Researcher: How does a binder grip a surface made largely of glycine-rich loops, with exposed backbone and scattered charges? That is the problem posed by this site on a bacterial ADP-ribose diphosphatase.

The target sequence is: MEKILESKVLYRGKRFNVTGLKIELSPGNIVLWEAVDKGGNSVAMIPIDEKNNIYLVEEYFGAVNKRMLCLPKGMVDAGETNEEAALRELQEEIGLKGKLKQLTIMDISPSYLTQKTILYLVTELVHSKLEGDEREYIRTVKLPITEAFEKVMKGEITEARTITGIILAKNILKL

The starting design, a 79-residue minibinder, is: QPELTEADFERFFKEYAEQARPDNRARPFEVIGKRYREQFAAAETQQDKESVLDNLRGFAMKLAEYGVSDAILARYERQ

Here is the predicted structure of the unmutated complex.
Amino acid sequence: MEKILESKVLYRGKRFNVTGLKIELSPGNIVLWEAVDKGGNSVAMIPIDEKNNIYLVEEYFGAVNKRMLCLPKGMVDAGETNEEAALRELQEEIGLKGKLKQLTIMDISPSYLTQKTILYLVTELVHSKLEGDEREYIRTVKLPITEAFEKVMKGEITEARTITGIILAKNILKL
Amino acid sequence: QPELTEADFERFFKEYAEQARPDNRARPFEVIGKRYREQFAAAETQQDKESVLDNLRGFAMKLAEYGVSDAILARYERQ
């Protein structure tokens, strides 16, 4: 069984730390690997209305220098439950709240990223806006889930959590 | 992986509490950290328990670097 022998912070950043891992893969076989630690998990939400429209956002991702169509999502704040974070982020980003159903917990890039994302289906949507601490423009995009699915199949939606969410929601809703 | 127990939670909690840096960070860890104990006790699945520990570790990391605002701290203090 693989075993972590030592873990230490190599870099302390504003958005994440880099951790060095000394790992014994097998007796006498030791590697030094690196991991990115973003300081906890995130939540992502799939808001679906009674007409089977999905609510996405258009958001800028600096690491790839693109605005991308994606699920509303965000980090879990200090002391919050995952469900509290999901409702807060949804109200901040798209001004809606609803009934949550946890679908899965996703490992995003486990070869180097420690963060997981808890994925929620959100139904019974009602208007409920919270003012967020926004640093950038986030635009809400509403479309039929079947059209969102077509965008996934054509490679027009490429954010992995969003791809997963659209496919899972379509399957669960039998559409 | 072995099932996570409350003894495992308390071991990690103690480790993170000892990593709390200046004295002005011990109170926020005590006040907000107990939320994670409650969440861990309520978690029904191994995955949910792991998620609570992930969030506790993230909180400890951010507390050590940035502290926590008075507004956030007040949210969890009882009247």

Modeller: All structures and outcomes here are computed rather than measured, with binding changes reflecting a model's prediction for each variant's interface. The binder's helix 3 runs across the target's Gly39 to Asn41 loop, while helices 2 and 4 meet the target's Val76 to Thr81 loop.

Researcher: What does the first step, Gln39→Thr with Gly58→Leu in the binder, do?

Modeller: It ranks lower than the start. Thr39 still touches the target's Thr81 but drops glutamine's hydrogen bond to the Gly79 backbone. Leu58 presses on the target's Gly39, Gly40 and Asn41, where glycine made little contact, and the binder's Asp54 loses its salt bridge to Lys116. The added bulk may shift helix 3.

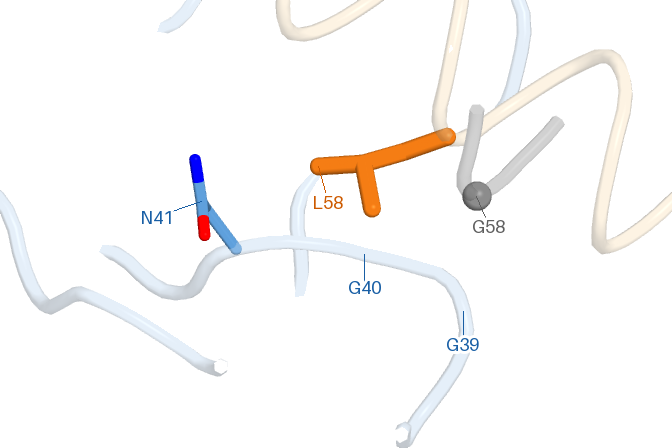
Gly58→Leu beside the target's Gly39, Gly40 and Asn41, with the old side chain gray, the new one orange and target residues blue. Throughout, dashed lines are the polar contacts of just the one model drawn; a bond that most other predictions lack is treated as absent in the text.

Researcher: What about Asn55→Asp with Glu65→Ala?

Modeller: That is a large predicted loss, with no reliable pose to inspect. Asn55 hydrogen-bonds to the target's Asn41 backbone and to Asn82, and Glu65 pairs with the target's Arg12. Aspartate cannot donate a hydrogen bond as the amide can, and alanine cannot form a salt bridge, so either could be responsible.

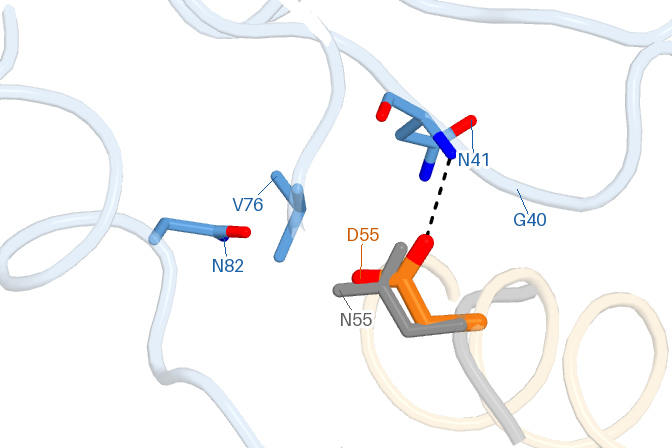
Asn55→Asp with the target's Gly40, Asn41, Val76 and Asn82.

Researcher: And Asp48→Asn with Ser51→Thr?

Modeller: The pair ranks higher and becomes the current lead. Both helix 3 positions keep their hydrogen bonds, 48 to the target's Gln102 and 51 to its Asn82. Threonine's extra methyl also rests against the target's Ile105 and Ile118. That packing is a plausible cause, though removing the charge at 48 may contribute.

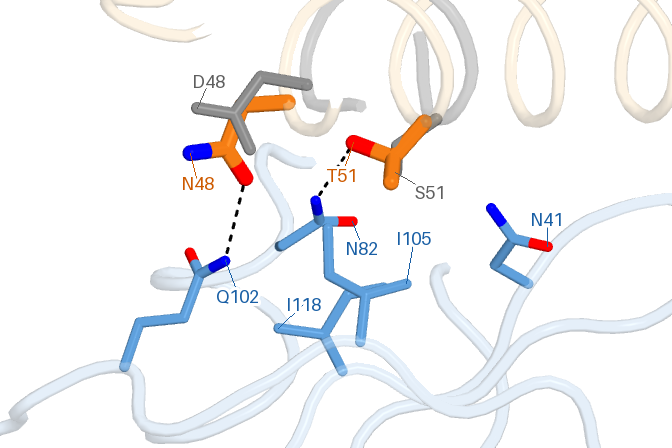
Ser51→Thr and Asp48→Asn with the target's Asn41, Asn82, Gln102, Ile105 and Ile118.

Researcher: How does that lead take Asn55→Arg with Ile72→Lys?

Modeller: These are predicted to destabilize the complex severely, and no dependable pose emerges. Arginine may be too long for asparagine's place among the target's Asn41, Val76 and Asn82. Ile72, on helix 4, only grazed the target's Ala78, but a charge there could also disturb the binder's own packing.

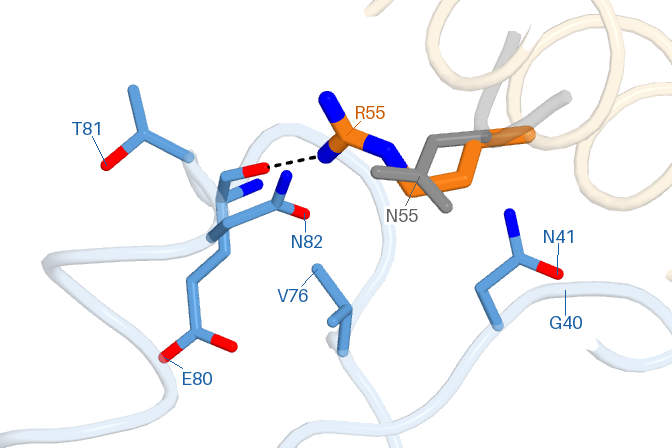
Asn55→Arg near the target's Gly40, Asn41, Val76 and Asn82.

Researcher: Next is Met61→Ile with Tyr76→Arg.

Modeller: This is computed to be unfavorable. Flexible Met61 lay across the target's Asn17, Asp37 and Gly39, whereas the shorter, branched isoleucine hardly reaches that surface. Arg76 keeps the hydrogen bond to the target's Ala78 backbone but lacks the ring that covered Gly79. Both substitutions give up packing, which probably explains the loss.

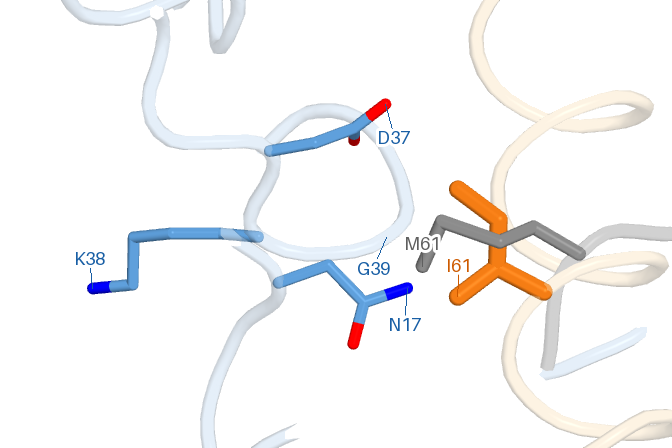
Met61→Ile with the target's Asn17, Asp37, Lys38 and Gly39.

Researcher: What happens with Gln39→Ser and Phe59→Leu?

Modeller: The prediction is essentially unchanged, so the current lead stays. Serine loses the hydrogen bond to the target's Gly79, while the binder's Tyr36 picks one up with the Glu80 backbone. Leucine covers the target's Ala78 as phenylalanine did. Apparently neither the glutamine nor an aromatic ring at 59 is indispensable.

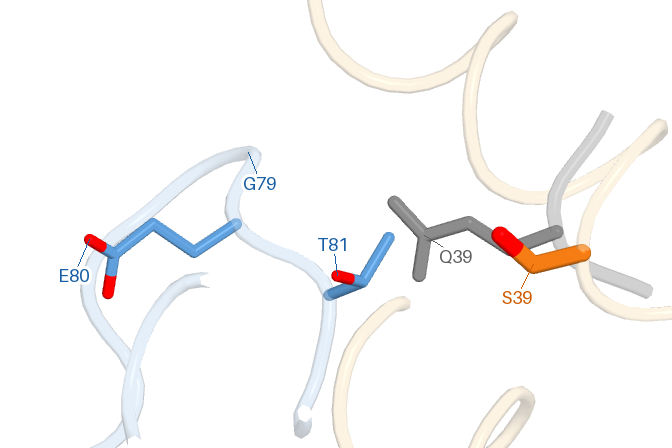
Gln39→Ser beside the target's Gly79, Glu80 and Thr81.

Researcher: And Arg35→Tyr with Phe59→His?

Modeller: The variant ranks lower. Tyr35 hydrogen-bonds to the target's backbone from Gly79 to Thr81 but gives up arginine's salt bridge with Glu84, and His59 adds a bond to the target's Val76 backbone. Meanwhile the binder's Tyr36 and Gln39 lose their bonds to Gly79. The new hydrogen bonds seem not to repay what they displace.

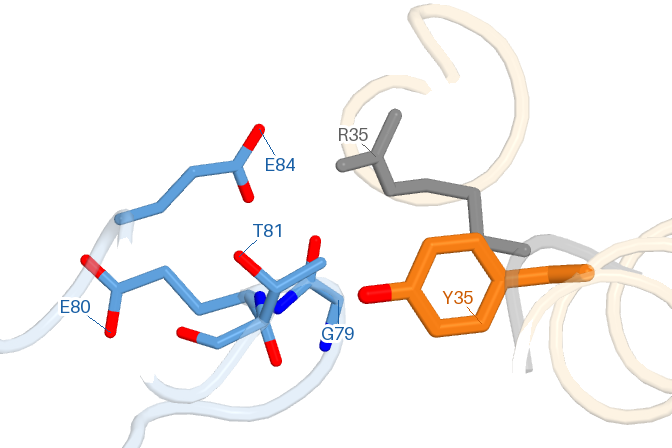
Arg35→Tyr with the target's Gly79, Glu80, Thr81 and Glu84.

Researcher: What comes of Glu65→Ala with Ile72→Phe?

Modeller: A predicted loss. Ala65 abandons glutamate's contacts with the target's Arg12 and Asn17, and the binder's nearby Lys62 and Tyr66 let go of Gly39 and Gly13. Phe72 settles against the target's Ala78, but this end of helix 3 appears to have loosened.

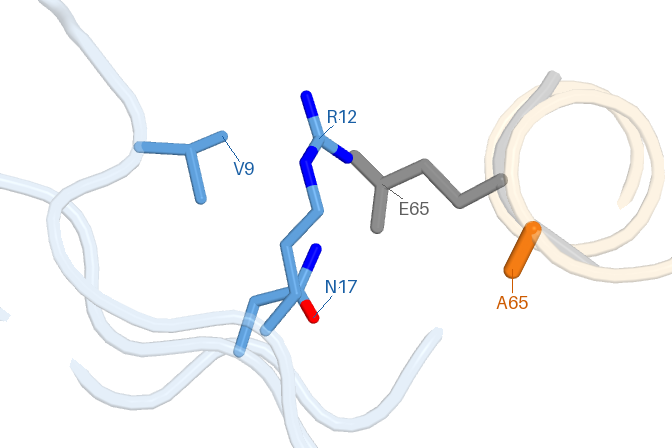
Glu65→Ala with the target's Val9, Arg12 and Asn17.

Researcher: What about Phe12→Tyr with Glu65→Gln?

Modeller: This is computed to be favorable, and both substitutions enter the current lead. Gln65 trades the salt bridge for a hydrogen bond to the target's Arg12, while still lying against it and bonding to Asn17. That suggests reach and polarity matter more here than charge. The binder's position 12, on helix 1, makes no lasting target contact either way, though it may help indirectly.

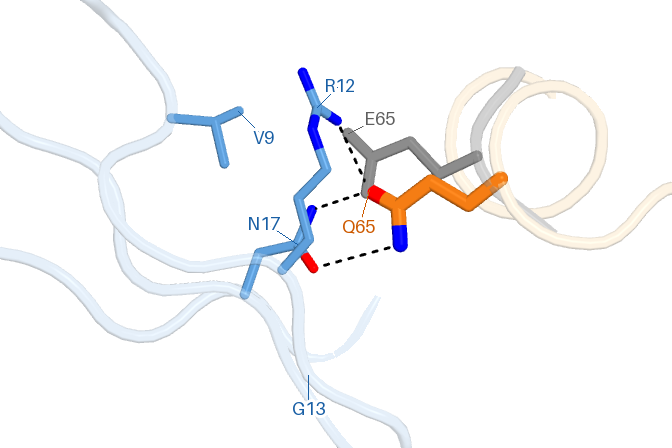
Glu65→Gln with the target's Val9, Arg12, Gly13 and Asn17.

Researcher: How do Asn55→His and Tyr66→His fare?

Modeller: They rank far lower. His55 fits against the target's Gly40, Asn41 and Val76 and hydrogen-bonds to Asn41, but no longer links its backbone to Asn82. His66 loses tyrosine's bond to the target's Gly13 backbone. Every replacement of Asn55 so far accompanies a large predicted loss, which points to the small amide, although none is a lone substitution.

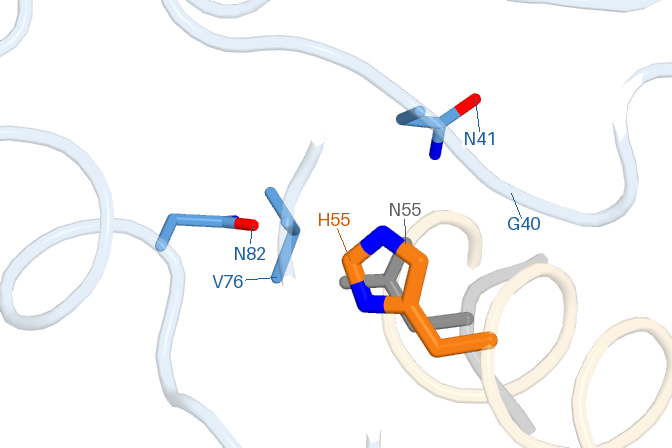
Asn55→His with the target's Gly40, Asn41, Val76 and Asn82.

Researcher: And Gln39→Lys with Phe59→Asn?

Modeller: The predicted loss is large. Lys39 touches the target's Thr81 without bonding to Gly79, while Asn59 bonds to that backbone and stays beside Ala78. Since serine at 39 also lacked the bond and was tolerated, likelier causes are the added charge or the loss of a hydrophobic side chain at 59.

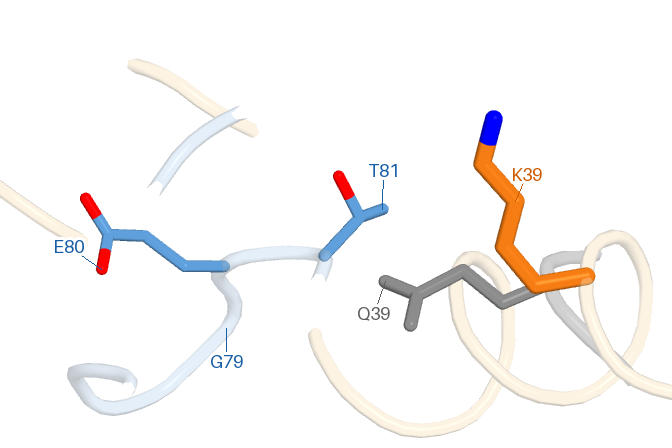
Gln39→Lys beside the target's Gly79, Glu80 and Thr81.

Researcher: What does Thr51→Ile with Tyr76→Gly do?

Modeller: It is computed to be strongly unfavorable. Isoleucine packs against the target's Ile105, Lys116 and Ile118 but has no hydroxyl for Asn82. Gly76 makes a backbone hydrogen bond to the target's Asp77, yet forfeits tyrosine's hold on Ala78 and Gly79 and may weaken helix 4. The binder's Asp54 also leaves Asn41.

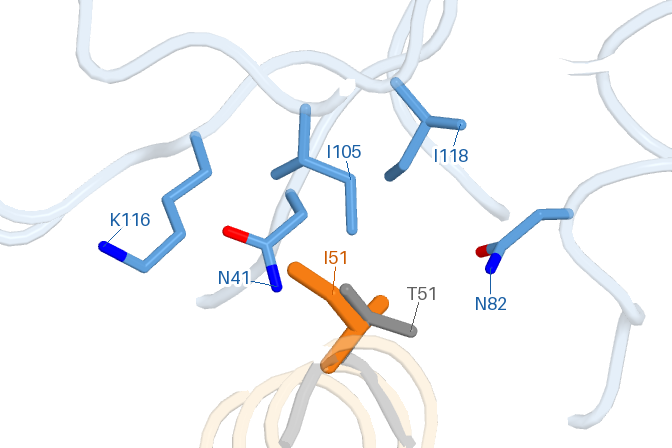
Thr51→Ile with the target's Asn41, Asn82, Ile105, Lys116 and Ile118.

Researcher: Next, Arg35→Asn with Gly58→Met.

Modeller: That step ranks lower. Asn35 falls short of arginine's bonds to the target's Gly79 and Glu84. Met58 leans on the target's Gly39 and Gly40, while the binder's Met61 and Lys62 lose contacts with Gly39. As with leucine, bulk at 58 may push its neighbors off the target.

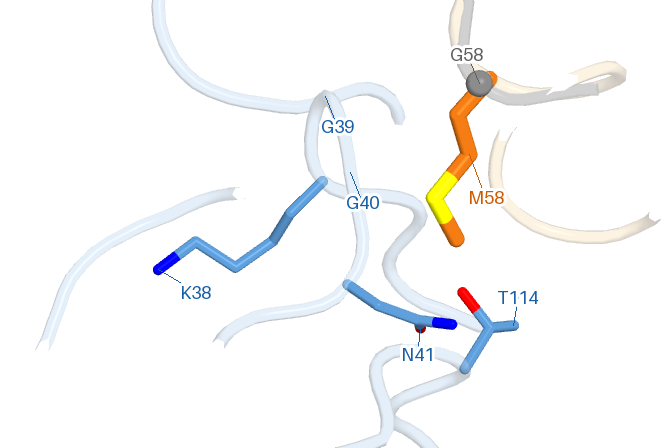
Gly58→Met with the target's Lys38, Gly39, Gly40, Asn41 and Thr114.

Researcher: And Arg35→Leu with Phe59→Trp?

Modeller: The pair is predicted to destabilize the complex greatly. Leu35 rests on the target's Gly79 but can neither hydrogen-bond to it nor pair with Glu84. Trp59 still meets the target's Ala78, so its contacts show no obvious fault, although the larger ring could crowd the site.

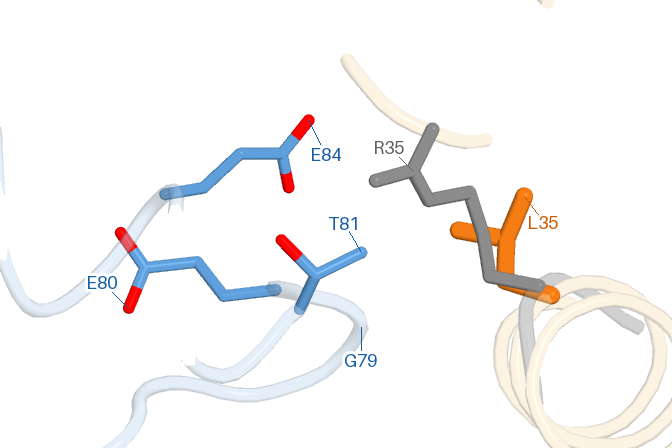
Arg35→Leu with the target's Gly79, Glu80, Thr81 and Glu84.

Researcher: What about Pro22→Lys with Val31→Ile?

Modeller: A predicted gain, and both carry forward into the current lead. Neither position, on helices 1 and 2 respectively, holds a contact with the target before or after. The binder's Tyr76 gains a hydrogen bond to the target's Glu80 backbone. A subtle change in the binder's fold is possible, but the contacts do not really explain this result.

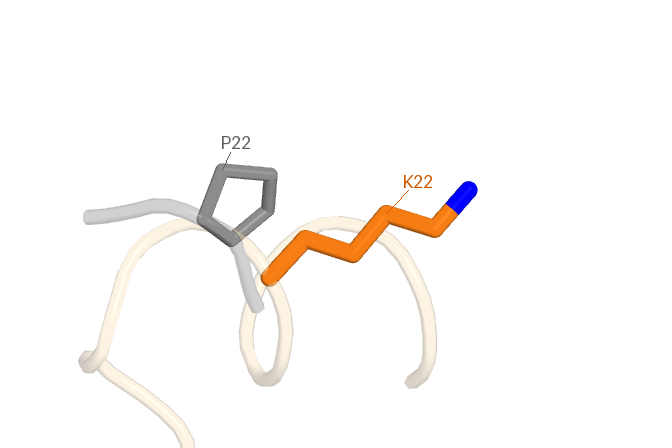
Pro22→Lys, with no target residue near enough to be drawn.

Researcher: How about Lys62→Arg with Tyr66→Leu?

Modeller: The ranking barely moves, and the current lead is kept. Arg62 lies on the target's Gly39 as lysine did. Leu66 only brushes the target's Lys14 and loses the bond to Gly13. That bond thus seems dispensable, which strengthens the suspicion that His55 drove the earlier loss.

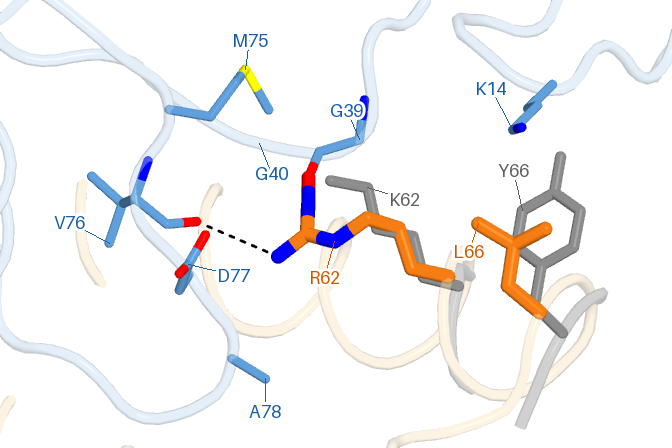
Lys62→Arg and Tyr66→Leu with the target's Lys14, Gly39, Gly40 and Met75 to Ala78.

Researcher: And Gln65→Val with Tyr76→Leu?

Modeller: Together they rank far lower. Valine is short and nonpolar, and loses glutamine's contacts with the target's Arg12 and Asn17. Leu76 merely skims the target's Ala78 and Gly79, with no hydroxyl to bond to the backbone. Separate parts of the interface thin out at once, so both may contribute.

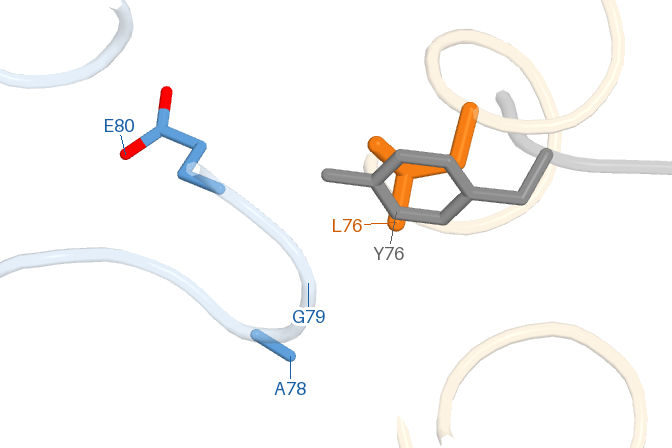
Tyr76→Leu with the target's Ala78, Gly79 and Glu80.

Researcher: What happens with Gln39→Val and Tyr76→Arg?

Modeller: This gives a large predicted loss. Val39 keeps only the contact with the target's Thr81, Arg76 finds no stable partner, and the binder's Arg35 loses its bond to Gly79. The grip on that loop seems to unravel, more likely through losing tyrosine, since position 39 tolerated serine.

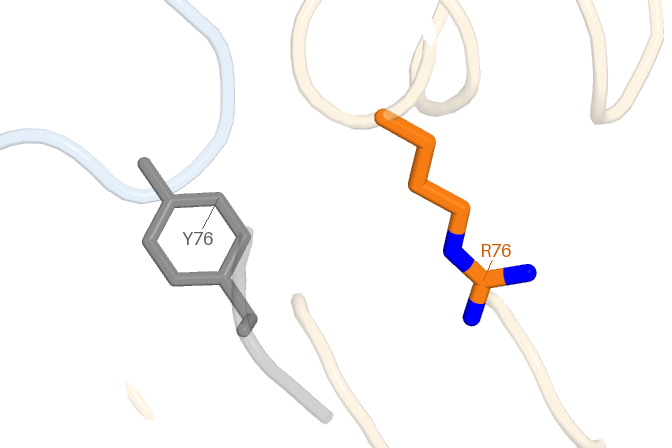
Tyr76→Arg, with the old binder laid onto the new pose and no target residue near enough to be drawn.

Researcher: Which design is best overall?

Modeller: The current lead, which ranks far higher than the start and has a confidently predicted interface. It carries Phe12→Tyr, Pro22→Lys, Val31→Ile, Asp48→Asn, Ser51→Thr and Glu65→Gln.

Its sequence is: QPELTEADFERYFKEYAEQARKDNRARPFEIIGKRYREQFAAAETQQNKETVLDNLRGFAMKLAQYGVSDAILARYERQ

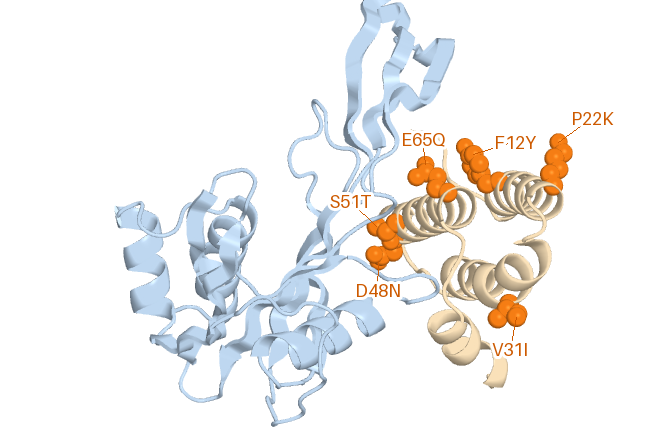
The final complex, with the target pale blue, the binder pale orange and side chains that differ from the start as orange spheres.

Researcher: So what does this target want from a binder?

Modeller: The substitutions come in pairs, so individual preferences are inferences. On helix 3, the predictions favor a small amide at 55 linking the target's Asn41 and Asn82, and threonine at 51, with a hydroxyl for Asn82 and a methyl for Ile105 and Ile118. They also favor glycine at 58, flexible methionine at 61, and a long polar side chain at 65 for the target's Arg12 and Asn17. The binder's Asn48, Asp54 and Arg57 supply further polar contacts.

Around the target's Gly79, the predictions favor Arg35 reaching Glu84, tyrosines at 36 and 76 combining ring packing with backbone hydrogen bonds, and phenylalanine or leucine at 59 over Ala78. Positions 39, 62 and 66 allow some variation. They disfavor bulk at 58, polar or oversized residues at 59, short nonpolar ones at 65, and replacing Arg35, Asn55 or Tyr76, even when the replacement makes new contacts.